# Designing a minibinder for a dinitrogenase cofactor biosynthesis protein

How do you grip a surface where small, nonpolar side chains lie among amides and charges? A binder has to cover the oily parts without stranding polar groups away from water. That is the problem posed by our target, a bacterial dinitrogenase iron-molybdenum cofactor biosynthesis domain-containing protein.

Here is the target: MKIAITAQGQTPQSTVDPRFGRAAWLLIHDDCDNSWESIDNIAGRDTAHGAGIQAAQKVADHGVEALITGAIGPKAFTSLTAGRIRIYHGATGTAQEALAAFKAGKLKEASEQDATGGV

And here is our starting binder, 67 residues long: SDYRKAFRDFLRILLVILKNPGKYSSEEDYKKAKKEYVEEYIKKVKKENPEVAEELEKAAKKVLGEQ

The binder's first helix runs along the target from His49, past Ile53, Gln54 and Gln57, to Ala82, Gly83 and Arg84. Its third helix also reaches the target, including Thr78 and Arg84. However plausible they look, all the structures and binding effects here are computed, not measured. Each variant is compared with the working design, meaning the best one so far.

1. For F7I with R12S, the predicted outcome is a loss of affinity. In the first helix, Phe7 rests on the target's Ala60, Ser79, Ala82 and Gly83, while Arg12 only grazes Gln57 and Asp61. The variant cannot be placed reliably, so we cannot say what either replacement does, and we keep neither.

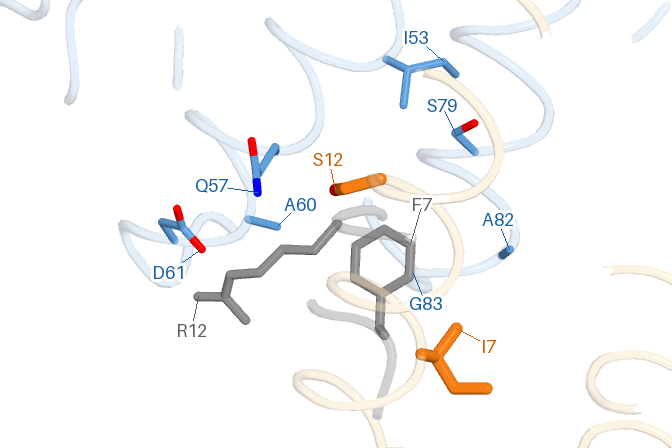
F7I and R12S overlaid on the earlier pose near target Gln57, Asp61 and Ala82, with old side chains gray, new ones orange and target residues blue. In every panel, a dashed line is a polar contact in that particular model; some don't hold up in repeat predictions, and the text doesn't count them.

2. Now, when it comes to Y3W, predicted binding stays about where it was. Tryptophan, near the start of the first helix, still lies against target Gly83 and Arg84. Tyrosine's hydrogen bond to the Ala82 backbone disappears, as does binder Arg8's salt bridge to Asp61, suggesting that neither is essential. We keep Tyr3.

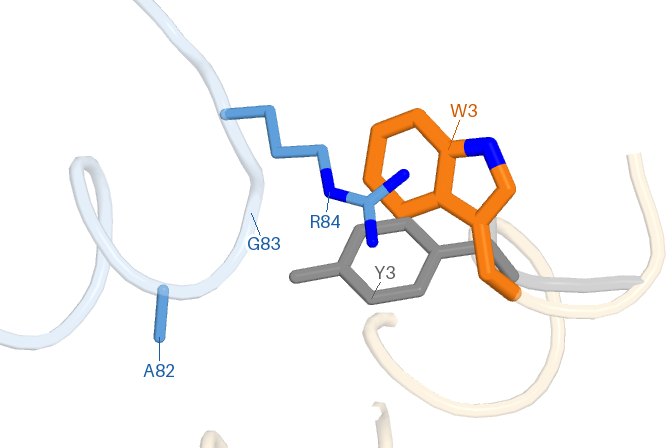
Y3W beside target Ala82, Gly83 and Arg84.

3. Against the working design, P21R is predicted to make a better binder. Proline, at the first helix's far end, touches target His49, whereas arginine finds no lasting partner here. Elsewhere, binder Arg4 gains a hydrogen bond to the target's Arg84 backbone and Arg12 meets Gln57, although other contacts go. Removing proline may let the helix settle differently. We carry Arg21 forward.

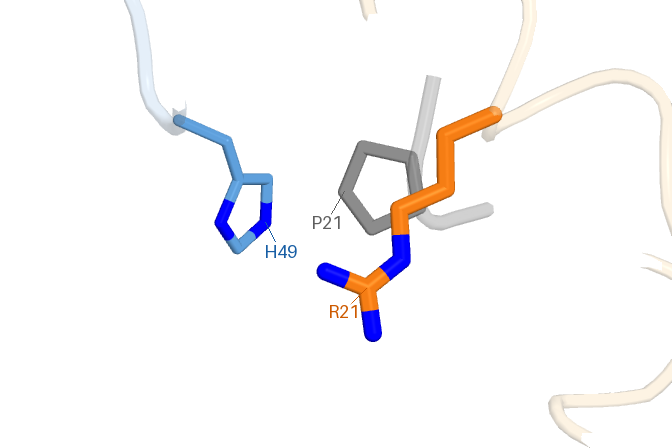
P21R beside target His49.

4. For R12H, the prediction is little change in affinity. Arginine leans on target Gln57 and forms a salt bridge with Asp61; histidine touches and hydrogen-bonds to both. One polar arrangement seems to substitute for another, and Arg12 stays.

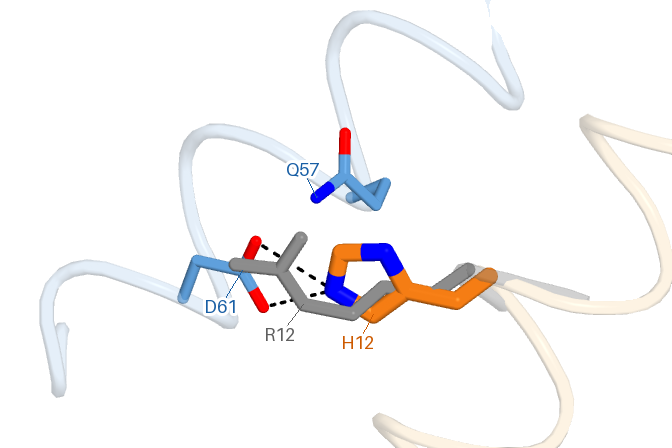
R12H with target Gln57 and Asp61.

5. When we come to R8Q, modelled binding holds roughly level. Glutamine preserves this first-helix contact with target Ala60 and adds a hydrogen bond to its backbone. That bond may merely repay the cost of shedding water. We keep Arg8.

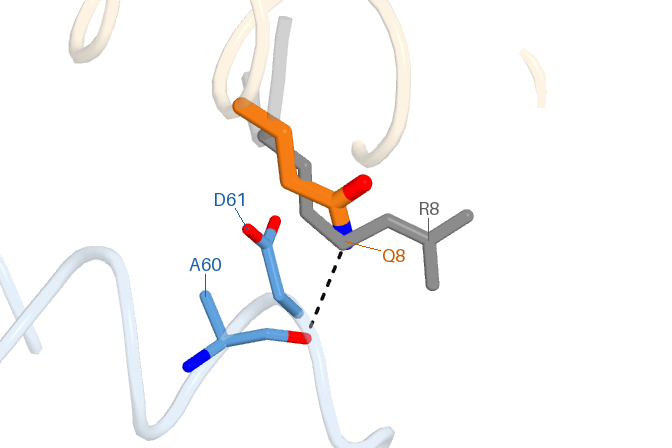
R8Q near target Ala60 and Asp61.

6. Compared with the working design, L15V is predicted to give a far better binder. Leucine, in the first helix, covers target Ile53, Gln54 and Gln57. Valine retains the glutamines, while binder Leu18 picks up Ile53. Perhaps the shorter nonpolar side chain lets the helix sit more comfortably, though the contacts hardly explain so large an effect. We adopt Val15.

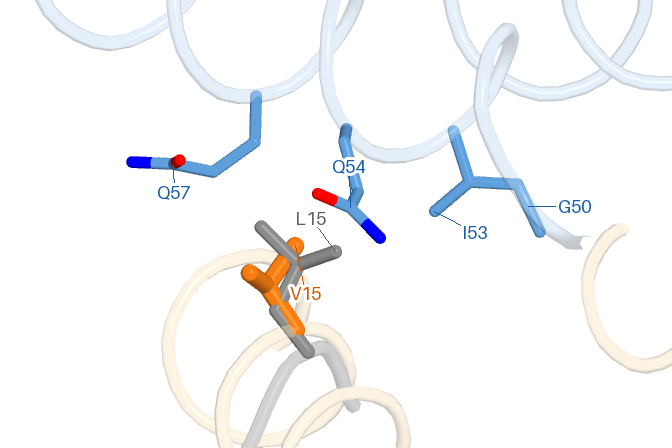
L15V among target Gly50, Ile53, Gln54 and Gln57.

7. For F7Y with E66A, the computed outcome is a gain of affinity. Tyr7 keeps the ring against target Ala82 and Gly83 and now hydrogen-bonds to the Ser79 backbone. In the third helix, Glu66 has no stable partner, whereas Ala66 meets target Thr78. Binder Leu18 also shifts from Ile53 to His49, Gly50 and Gln54. Either replacement could be responsible, and both go forward.

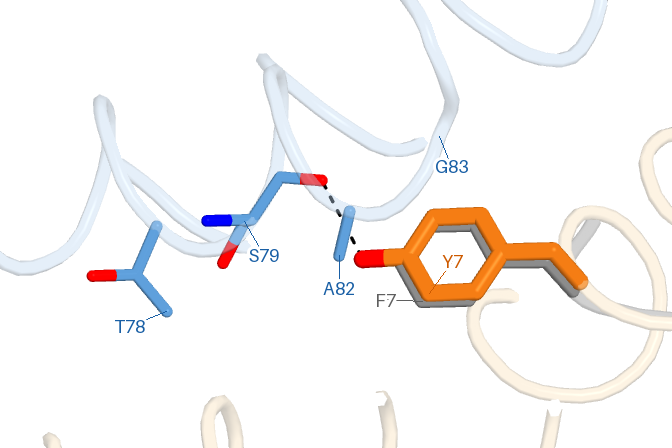
F7Y with target Thr78, Ser79, Ala82 and Gly83.

8. Turning to Y3F, expected binding is much the same. Without its hydroxyl, the ring loses the hydrogen bond to target Ala82, but it stays on Arg84 and reaches Gly83. As with tryptophan, an aromatic surface seems sufficient. Tyr3 remains.

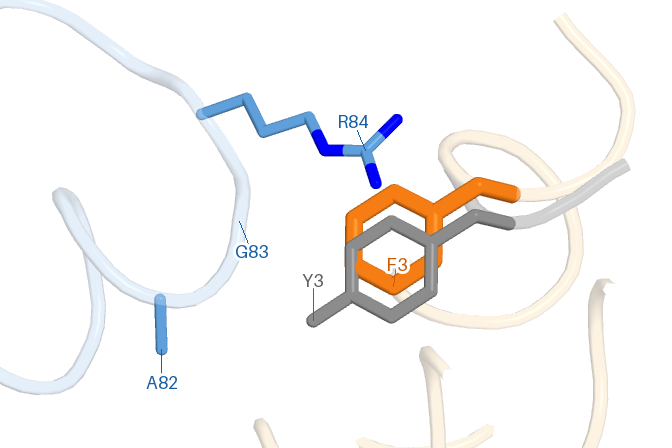
Y3F next to target Ala82, Gly83 and Arg84.

9. Against the working design, Y7F with V15E is predicted to make a far poorer binder. Phe7 keeps its patch but lacks the hydrogen bond to target Ser79. Val15, by now touching target Ile53 as well as Gln54 and Gln57, gives way to a glutamate that only brushes the glutamines. A charge in this snug spot is a plausible cause, but the replacements are not tested separately. We keep neither.

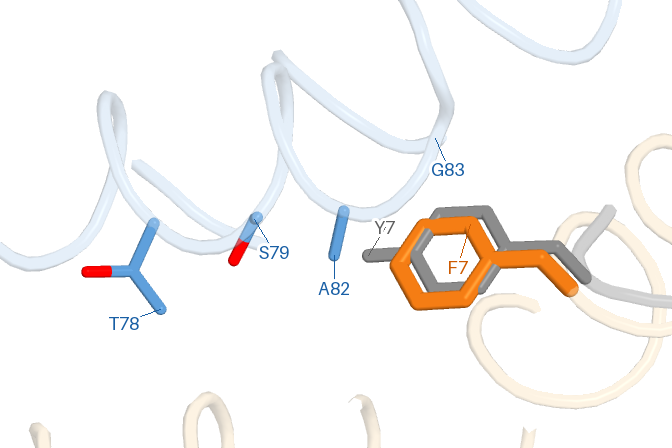
Y7F near target Thr78, Ser79, Ala82 and Gly83.

10. For Q67Y, the predicted outcome is a large loss of affinity. The binder's terminal glutamine sits against target Ile53, while tyrosine finds no settled contact. Binder Arg4 also loses its hydrogen bond to Arg84, and other first-helix contacts rearrange, so the ring may disturb the overall fit. Gln67 stays.

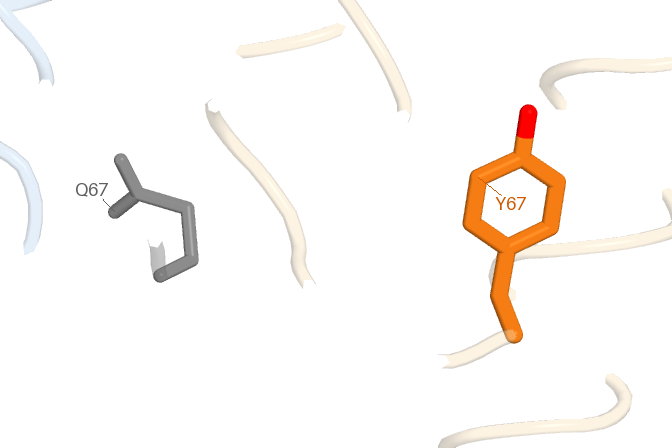
Q67Y, with the old binder overlaid on the new pose and no target residue close enough to draw.

11. Now, with R21T, predicted binding gets much worse. In the working design, Arg21 has come to rest against target His49; with threonine, there is no dependable pose to interpret. A short, branched side chain might lack the reach or suit the helix poorly. We retain Arg21.

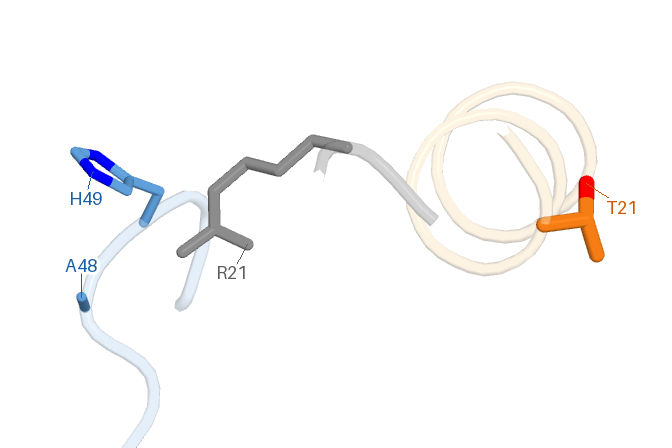
R21T overlaid on the earlier pose, near target Ala48 and His49.

12. Set against the working design, Y7T is predicted to bind about equally well. Threonine gives up contact with target Ala82, but keeps the hydrogen bond to the Ser79 backbone and adds another to Gly83. Binder Arg4 trades its Arg84 hydrogen bond for a salt bridge with target Glu65. Such polar contacts may compensate for the missing ring. Tyr7 stays.

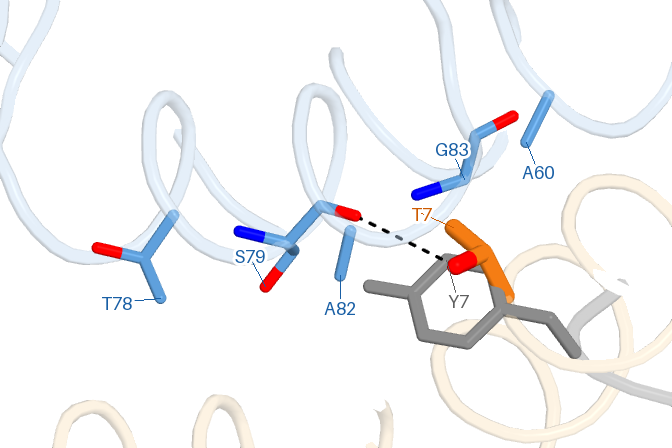
Y7T with target Ala60, Ser79, Ala82 and Gly83.

13. For R4Y with L11E, the computed result is a steep drop in affinity. In the first helix, Arg4 lies along target Arg84 and bonds to its backbone, while Leu11 touches Gln57. The variant has no trustworthy placement. Losing that bond or burying a carboxylate could each be costly, and we take neither replacement.

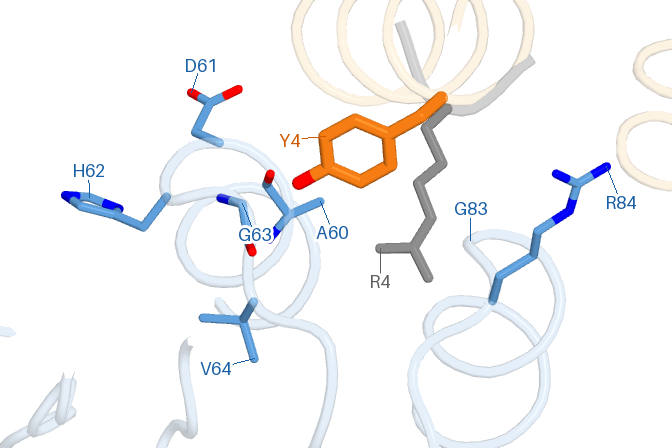
R4Y overlaid on the earlier pose, near target Asp61, Val64, Gly83 and Arg84.

14. As for A59S, modelled binding hardly moves. Alanine and serine alike only skim target Ala82 from the third helix, so the added hydroxyl probably has little to act on. Ala59 remains.

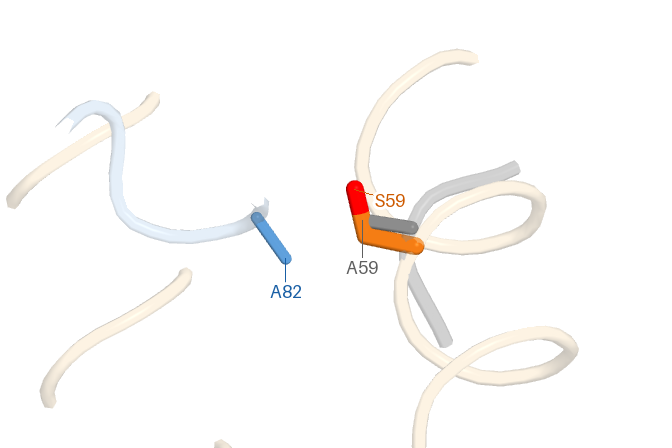
A59S beside target Ala82.

15. Relative to the working design, Q67W is expected to leave a far weaker binder. Like tyrosine, tryptophan gives up glutamine's contact with target Ile53 and finds no steady substitute. Again binder Arg4 loses its hydrogen bond and Arg12 leaves target Gln57, suggesting that bulky terminal rings unsettle the interface. We keep Gln67.

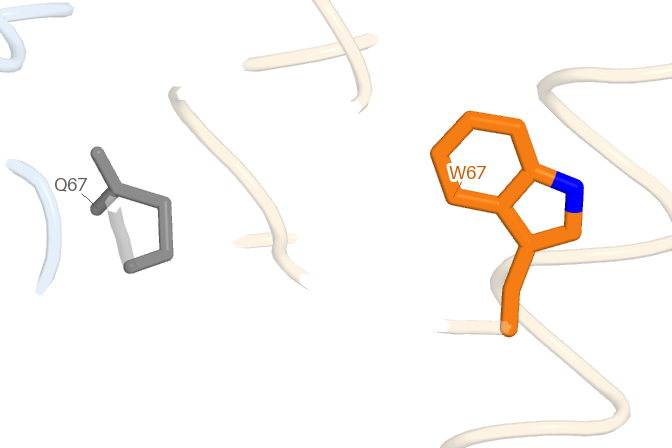
Q67W, with the old binder overlaid on the new pose and no target residue near enough to show.

16. For V15D with L18A, the predicted outcome is a large loss of affinity. Aspartate keeps target Gln57 but loses Ile53 and Gln54. Alanine scarcely reaches His49, where leucine spans His49, Gly50 and Gln54. Added charge and lost nonpolar surface could both contribute, and neither replacement is kept.

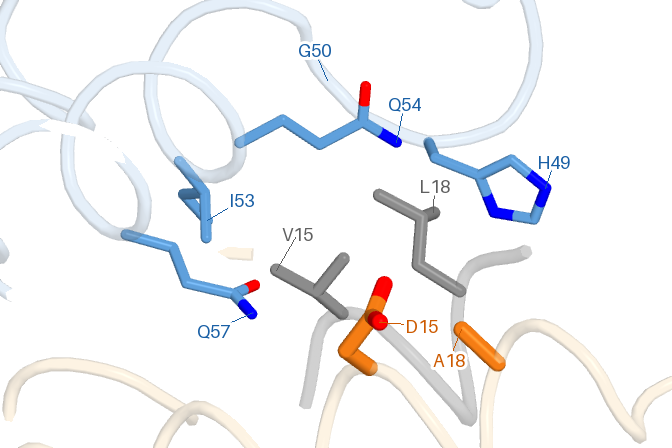
V15D and L18A with target His49, Gly50, Ile53, Gln54 and Gln57.

The best design overall is therefore variant 7, carrying F7Y, L15V, P21R and E66A. It is predicted to bind far better than the start, and its interface is modelled with confidence.

Here is its sequence: SDYRKAYRDFLRILVVILKNRGKYSSEEDYKKAKKEYVEEYIKKVKKENPEVAEELEKAAKKVLGAQ

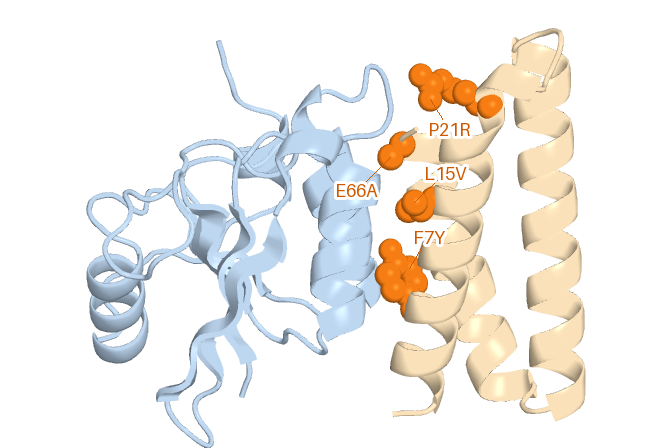
The whole final complex, with the target pale blue, the binder pale orange and side chains that differ from the start as orange spheres.

So what does this target want? The predictions favor an interface carried by the binder's first helix, most clearly with a compact, nonpolar Val15 against target Ile53, Gln54 and Gln57. Leu11 and Leu18 flank it, and arginine is preferred to proline or threonine at position 21, near target His49. Binder Arg4 and Glu55 engage target Arg84, while Ala66 meets Thr78 and Gln67 meets Ile53.

Other binder positions look more forgiving. Position 3 accepts each aromatic tried, position 7 takes tyrosine or threonine bonded to the target backbone, and positions 8 and 12 tolerate the polar alternatives tested. The predictions argue against large rings at position 67 and, less certainly because those replacements come in pairs, against acids at positions 11 and 15, tyrosine at position 4, or trimming Leu18.